The starting design is an 88-residue, three-helix minibinder directed at a DUF3967 domain-containing protein from Bacillaceae.

Target sequence: MEEYNEKAYSTKEISEHLEIGTSTLRKWCLSLEENGYDFARTEGNKRLFVEGDLVSLKYFKRLVQDERFSMENASKVIISRHSSKASESRTPSVLPQDDENKRSNERSDEMIQQLLEHMKKQEERMEQQEKFNKELLERLDRQQTYIEERLNERDNTLIQSLREVQETKQLIAAAKEEENKKGFFARIFGNK

Starting binder sequence: MTKQEFLEWLVDLMQETIDFRVQMMDELGGNFNPQQRAWYDEAKAQYEFNLMVVMILMADPSDSDPAYDLQDALDVKEEFEEMKRAYQ

This is the structural model for those sequences.
């Protein structure tokens, strides 16, 4: 059978094949991994892609961009297809948790006190984590509000529509004539 | 770097991608040529990627080593710095 190695692609090479940005690809890969997909990785922890991954990502792209699936739903479709094709996937190793504590009956009061102290420290750690998460969520909420206030594209709909028309006209003019209209448009929209 | 330090660093980077997009909107008024549109869209995608990482790590109660996510985030930051240099 197959003796030769599969070709491996980098994140950048895959993003070029799919005609998407590298961060868009990373978002898709992260969603796939969260749903159980495994990508190979280099020594530096960068993803390596093989031909099968490219096929899966082309299908993912169609689901998300053409069929308007959410990334989570597209990931589940890809994983379902991948699992049914892959025979025995990785069988998780069942590790029974061995609760073998060495019991000391010499100082049960001290053992109880140590246990209570440990539980108190665990409660303090959980409380600190909750505080951190709350503060981080507040930072994220402020970012989202700022994005909506400053980057709401509805407030720029006229500019977007005019830009699309101007780009079409510029492409046509560049094919036939010089860029005289481009200079005119730059004067109107270049006022910053 | 600890998990909490990494999360703070990510949210800082996310703010930088917002600031870059705001700068482009302020200077160009949303009138982007195709290259500028690609930079804007990539900065938005970088924000969204990092947001997903932050949400996943916050939902994980363990103090797992963020080394894998750190490497991806460093790559994203390098690409962002290249975009900033190209825009200026």
């Amino acid at each position: 059978m197959e003796e030769y190695n599969e070709k491996a692609y980098s994140t950048k090479e895959i993003s070029e094949h799919l005609e998407i940005g590298t961060s868009t690809l990373r978002k898709w890969c992260l969603s796939l991994e969260e749903n159980g997909y495994d990508f190979a990785r280099t020594e530096g922890n960068k993803r390596l892609f093989v031909e099968g991954d490219l096929v899966s990502l082309k299908y993912f792209k169609r689901l998300v961009q053409d069929e308007r699936f959410s990334m989570e739903n597209a990931s589940k479709v890809i994983i379902s297809r991948h699992s049914s094709k892959a025979s025995e996937s990785r069988t998780p190793s069942v590790l029974p948790q061995d609760d073998e504590n060495k019991r000391s009956n010499e100082r049960s009061d001290e053992m109880i006190q140590q246990l209570l102290e440990h539980m108190k420290k665990q409660e303090e750690r959980m409380e600190q984590q909750e505080k951190f998460n709350k503060e981080l969520l507040e930072r994220l909420d402020r970012q989202q509000t700022y994005i909506e206030e400053r980057l709401n594209e509805r407030d720029n709909t006229l500019i977007q529509s005019l830009r699309e028309v101007q780009e079409t006209k510029q492409l046509i003019a560049a094919a036939k004539e010089e860029e005289n209209k481009k200079g005119f448009f730059a004067r109107i929209f270049g006022n910053k | 770097m600890t998990k909490q330090e990494f999360l703070e660093w990510l949210v800082d980077l996310m703010q930088e991608t917002i600031d870059f997009r705001v700068q482009m909107m302020d200077e160009l008024g949303g009138n982007f040529n195709p290259q500028q549109r690609a930079w804007y869209d990539e900065a938005k995608a970088q924000y969204e990627f990092n947001l997903m990482v932050v949400m996943i790590l916050m939902a994980d109660p363990s103090d797992s080593d963020p080394a894998y996510d750190l490497q991806d985030a460093l790559d994203v930051k390098e690409e962002f710095e290249e975009m900033k240099r190209a825009y200026q």

Binder helix 1 lies along a target helix, from Phe132 to Leu151. Helix 3 meets a separate, positively charged patch containing target Arg26, Lys46 and Arg47, while helix 2 bridges the two regions. All structures and outcomes here are computed predictions, not laboratory measurements. Each variant is built on the current lead, the best design so far.

## Positions 58 and 67

The variant with p.Met58Ile and p.Ala67Glu comes out far behind the starting design in the prediction. Met58, on helix 2, rests against target Asn133, Leu136 and Leu137, whereas Ala67, on helix 3, has no lasting contact. The variant cannot be placed reliably. Losing methionine's flexible reach may matter, but neither replacement is tested alone.

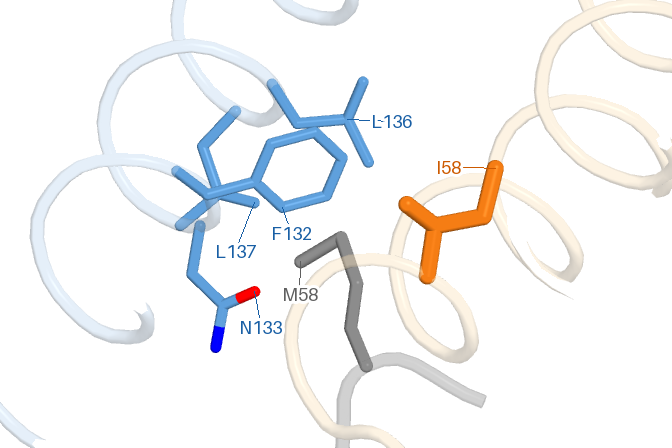
p.Met58Ile overlaid on the earlier pose, with the old side chain gray, the new one orange and target Phe132, Asn133, Leu136 and Leu137 blue. Here and below, any dashes link polar atoms that lie close in one sampled model; only those that persist from model to model count as bonds in the text.

## Position 56

On the starting design, p.Ile56Lys is expected to hurt greatly. This helix 2 isoleucine lies against target Leu30 and Glu34. With a long, charged side chain in its place, the model finds no dependable binding arrangement, leaving no new contacts to explain the loss.

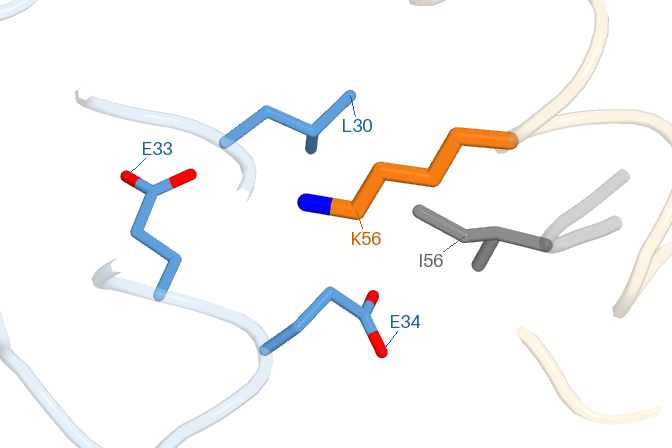
p.Ile56Lys overlaid on the earlier pose, near target Leu30, Glu33 and Glu34.

## Positions 21 and 27

Combining p.Arg21Leu and p.Glu27Asp on helix 1 gives a much poorer predicted binder. Arg21 leans on target Leu151, and Glu27 has no consistent partner. Leucine may lack arginine's reach, but the variant's placement is uncertain and the two effects cannot be separated.

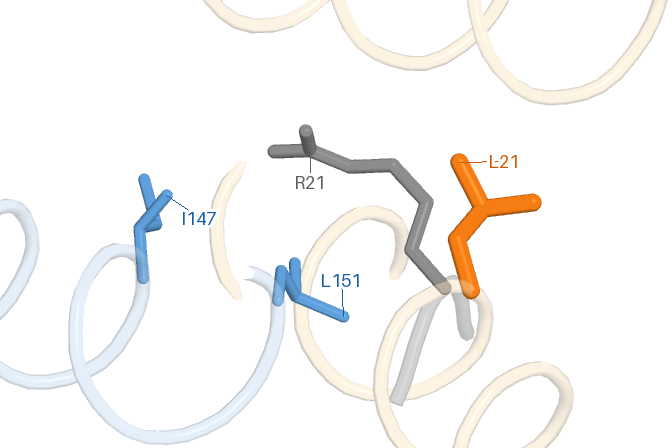
p.Arg21Leu overlaid on the earlier pose, near target Ile147 and Leu151.

## Positions 22 and 32

With p.Val22Ser and p.Phe32Ile, the design is far less likely to bind, by the model. Val22, on helix 1, nestles among target Tyr146, Arg150 and Leu151, while loop residue Phe32 makes no sustained contact. No reliable pose emerges. Polar serine may suit that nonpolar packing poorly, or the loop replacement may disturb the binder itself.

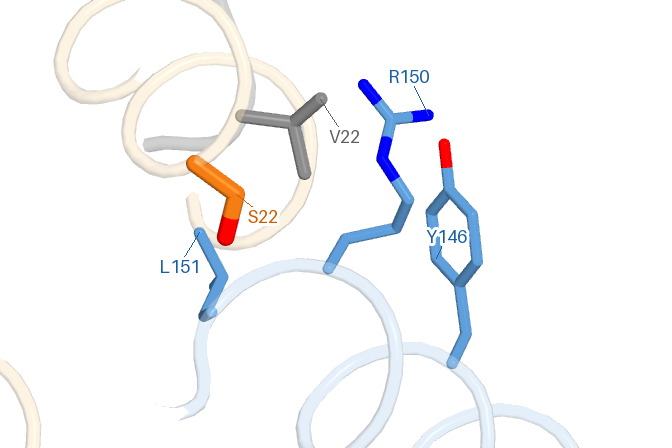
p.Val22Ser overlaid on the earlier pose, near target Tyr146, Arg150 and Leu151.

## Position 18

With p.Ile18Ala, the modelled interface improves greatly. Isoleucine on helix 1 touches target Gln143, Tyr146 and Ile147, and alanine keeps the latter two. The binder shifts: its Gln15 settles against target Gln143, its Asp19 hydrogen-bonds to Tyr146 and its Arg21 forms a salt bridge with Glu153. The smaller side chain probably lets the helix seat better. This variant becomes the current lead.

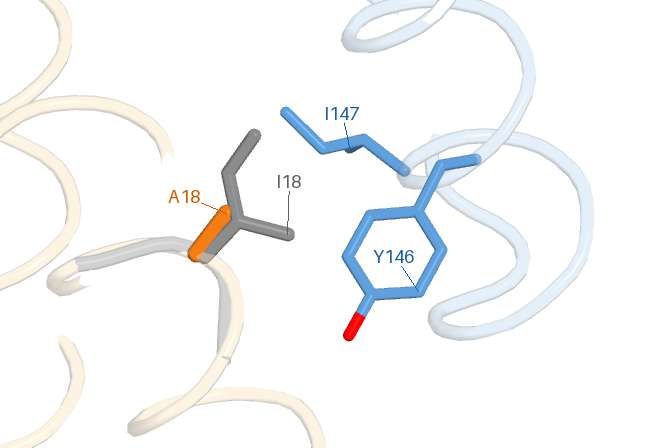
p.Ile18Ala beside target Tyr146 and Ile147, with the old binder overlaid on the new pose.

## Positions 25 and 76

Together, p.Met25Tyr and p.Val76Gln are expected to hurt badly. Tyrosine preserves methionine's contact between helix 1 and target Leu151. On helix 3, valine sits against target Arg26, but glutamine only grazes Ser23 and Arg26, and binder Glu42 loses contacts with target Thr22 and Ser23. Looser packing in this region is a plausible cause, though tyrosine may contribute.

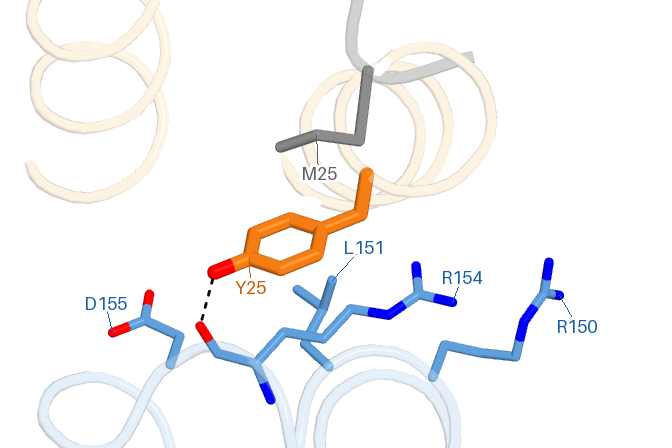
p.Met25Tyr beside target Arg150, Leu151, Arg154 and Asp155.

## Positions 14 and 22

Shrinking two helix 1 residues, through p.Met14Ser and p.Val22Ala, leaves the prediction about level. Position 14 trades packing against target Leu140 for a hydrogen bond to Gln143, while binder Tyr47 loses its own bond to that glutamine. Ala22 only skims valine's former partners. Gains and losses may cancel, and neither replacement is kept.

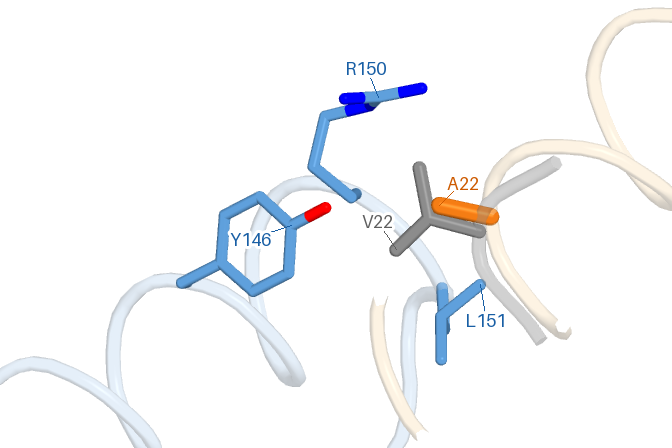
p.Val22Ala facing target Tyr146, Arg150 and Leu151.

## Position 50

The replacement p.Asn50Leu makes little predicted difference. Neither side chain at this helix 2 position steadily engages the target, which probably explains the tolerance despite some contacts lost by binder Glu42 and Gln71. Asn50 stays.

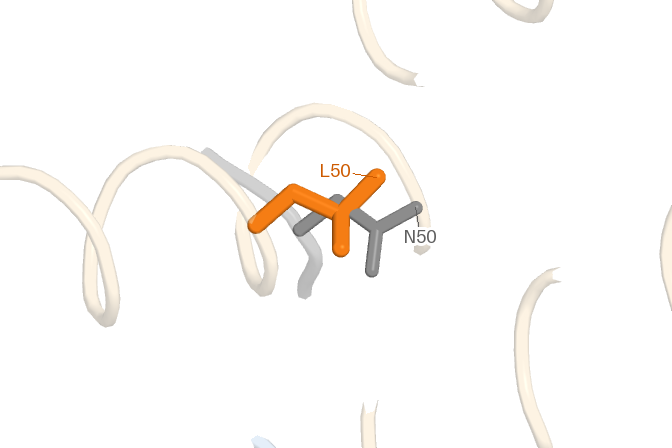
p.Asn50Leu, with no target residue near enough to draw.

## Positions 18 and 72

With p.Ala18Ile and p.Asp72Trp, the modelled interface deteriorates sharply. Isoleucine regains its contact with target Gln143, the pose moves, and binder Asp19 loses its hydrogen bond to Tyr146. On helix 3, tryptophan gives up aspartate's salt bridge to target Arg47 and finds no partner. Both restored bulk and lost charge could contribute.

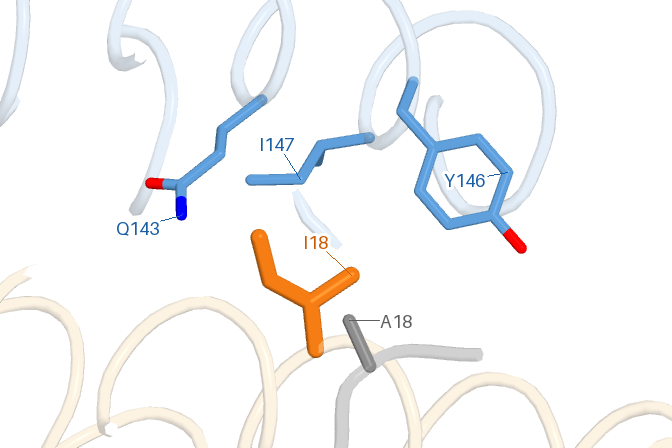
p.Ala18Ile facing target Gln143, Tyr146 and Ile147.

## Positions 14 and 76

The variant carrying p.Met14Asn and p.Val76Trp is a far poorer predicted binder. Asn14 loses methionine's packing against target Leu140 and merely brushes Gln143. Trp76 loses valine's contact with target Arg26, and the binder shifts. Since serine is tolerated at 14 in another pairing, the bulky tryptophan is the likelier cause.

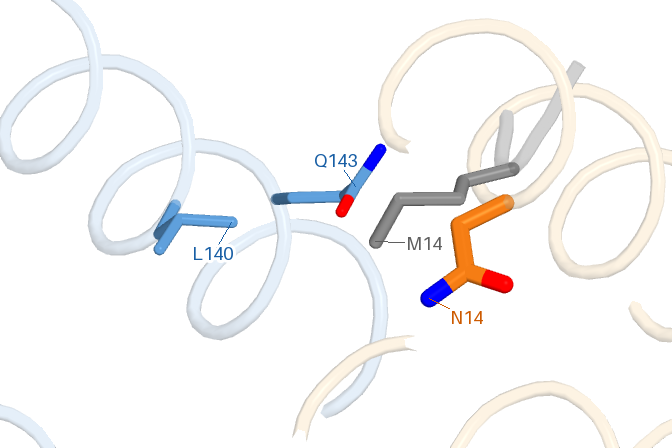
p.Met14Asn near target Leu140 and Gln143.

## Position 47

By the model, p.Tyr47Gln neither helps nor hurts appreciably. In the current lead, this helix 2 tyrosine hydrogen-bonds to target Gln143 and Gln144 and lies against Ile147. Glutamine retains only the Gln143 bond, suggesting that the ring is dispensable. The current lead is unchanged.

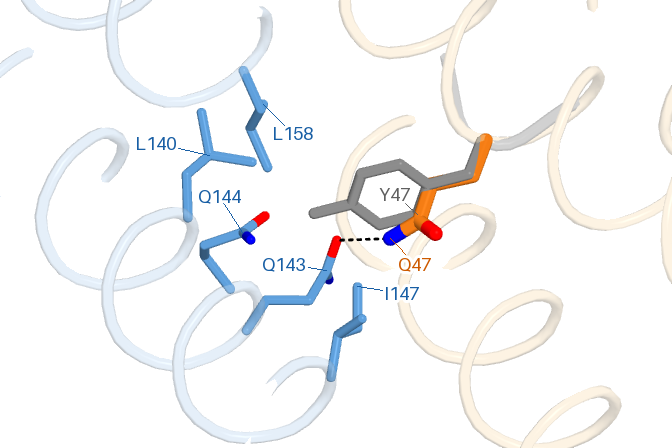
p.Tyr47Gln among target Leu140, Gln143, Gln144, Ile147 and Leu158.

## Positions 8 and 53

Pairing p.Glu8Arg with p.Val53Met yields roughly a tie in the prediction. Position 8, on helix 1, touches target Phe132 with either charge, plausibly through the side chain's carbon stem. Position 53, on helix 2, hardly reaches target Leu30 before or after. Neither replacement is carried forward.

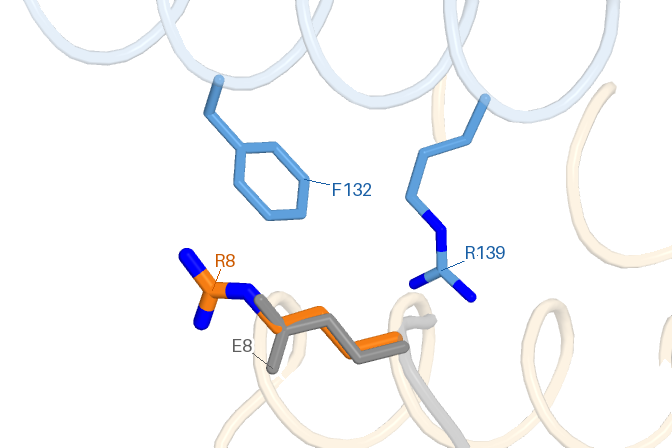
p.Glu8Arg near target Phe132 and Arg139.

## Position 22

With p.Val22Phe, the design is about as likely to bind as the current lead, by the model. The ring keeps valine's contacts with target Arg150 and Leu151 but not Tyr146, and binder Asp26 loses its salt bridge to Arg150. Extra bulk appears to bring no net benefit, and valine stays.

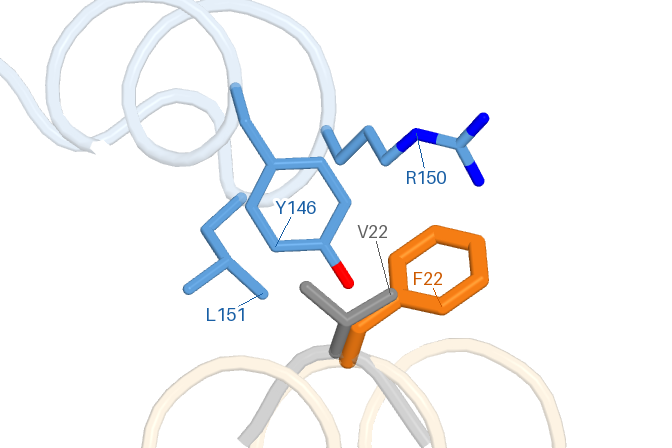
p.Val22Phe beside target Tyr146, Arg150 and Leu151.

## Positions 40 and 76

Introducing p.Tyr40Asn and p.Val76Glu puts the variant far behind in the prediction. On helix 2, asparagine loses tyrosine's hydrogen bond to target Glu153. Glu76 keeps valine's packing against target Arg26 and adds a salt bridge to it and a hydrogen bond to Ser23, gains that do not explain the result. The loss at 40, or binder Glu42's reduced contact with target Thr22 and Ser23, may outweigh them.

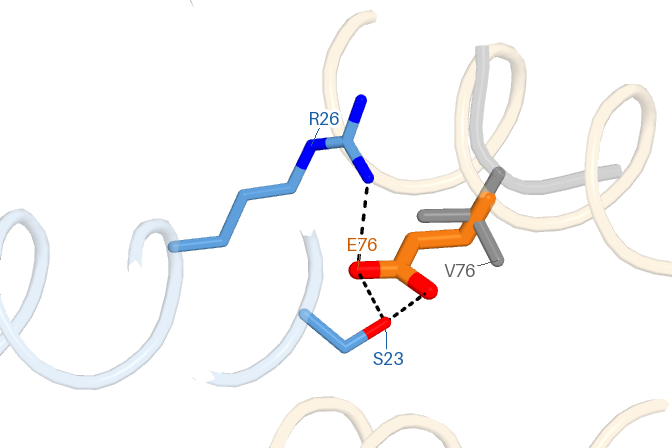
p.Val76Glu beside target Ser23 and Arg26.

## Position 79

The single replacement p.Glu79Tyr is expected to hurt. Glutamate on helix 3 hydrogen-bonds to target Thr22 and pairs with the charge of Arg26. Tyrosine holds neither, the pose shifts, and binder Glu42 loses hydrogen bonds to target Thr22 and Ser23. The carboxylate seems to anchor this region.

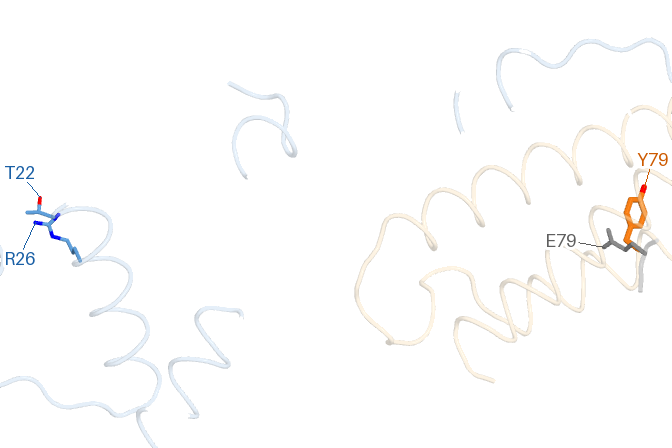
p.Glu79Tyr near target Thr22 and Arg26.

## Positions 54 and 56

With p.Val54Met and p.Ile56Lys on helix 2, the variant comes out ahead in the prediction and becomes the current lead. Methionine lies against target Leu136 and Leu140, which valine scarcely reaches. Lysine gives up isoleucine's contacts with target Leu30 and Phe185 but stays against Glu34, adding a salt bridge. The same lysine fares badly alone on the starting design, so its effect apparently depends on Ala18, Met54 or both. Neither new replacement can be credited separately.

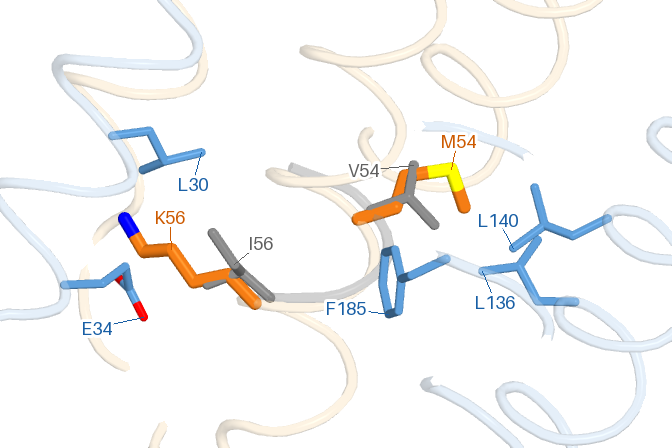
p.Val54Met and p.Ile56Lys with target Leu30, Glu34, Leu136, Leu140 and Phe185.

## Position 49

The modelled interface deteriorates with p.Phe49Ser. The helix 2 phenylalanine spans target Arg26, Lys27 and Leu30, whereas serine touches and hydrogen-bonds to Arg26 alone. Binder Asn50 also bonds to that arginine, but binder Glu79 loses its salt bridge there. The new polar contacts seem a poor exchange for the ring's broad packing.

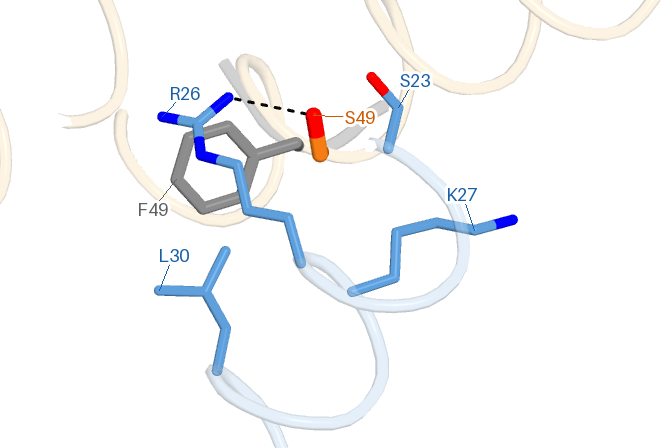
p.Phe49Ser facing target Ser23, Arg26, Lys27 and Leu30.

## Positions 48 and 58

Making p.Glu48Tyr and p.Met58Ser on helix 2 gives a poorer predicted binder. Tyr48 forfeits glutamate's salt bridge to target Lys27 and contacts Asp155 and Leu158 instead. Ser58 exchanges packing against target Asn133, Leu136 and Leu137 for hydrogen bonds with Gln166 and Lys169. Either the lost charge pair or the lost nonpolar surface could be responsible.

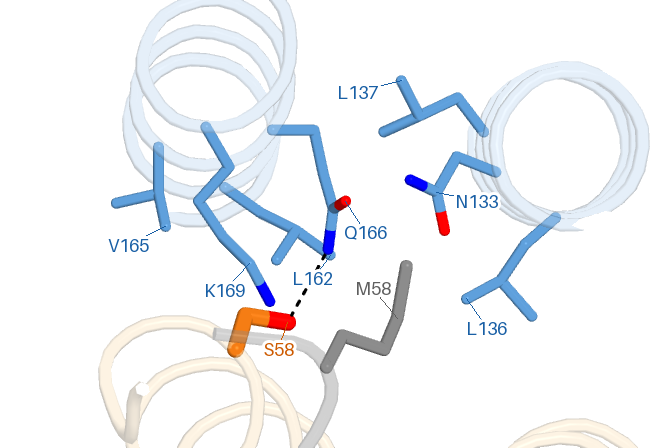
p.Met58Ser with target residues including Asn133, Leu136, Leu137, Gln166 and Lys169.

## The final design and what the predictions favor

The best design carries p.Ile18Ala, p.Val54Met and p.Ile56Lys. It is a far better predicted binder than the start, and its interface is modelled with confidence.

Final binder sequence: MTKQEFLEWLVDLMQETADFRVQMMDELGGNFNPQQRAWYDEAKAQYEFNLMVMMKLMADPSDSDPAYDLQDALDVKEEFEEMKRAYQ

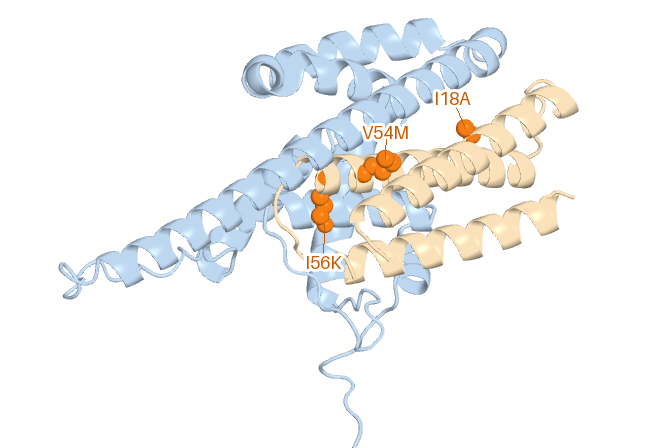
The final complex, with the target pale blue, the binder pale orange and side chains that differ from the start as orange spheres.

Along the target helix from Phe132 to Leu151, the predictions most clearly favor a small side chain at binder position 18, facing target Tyr146 and Ile147. They also appear to favor long, nonpolar side chains at binder 54 and 58, covering target Leu136, Leu137 and Leu140, although that evidence comes from paired replacements.

On the other patch, they favor a broad hydrophobic ring at binder 49 and an acidic residue at 79, both meeting target Arg26. The best design also matches charges through binder Glu48, Asp72 and Asp75, and pairs binder Lys56 with target Glu34, a choice that seems to depend on context.

Binder positions 8, 47, 50 and 53 tolerate the replacements tried, while results at 14 and 22 are mixed. The predictions argue against isoleucine's bulk at 18, against removing acids that face the target's basic residues, and against trading broad packing at 49 or 58 for serine's hydrogen bonds. Compact valine is the safest choice at 76, since every variant that changes it, always alongside another replacement, falls far behind.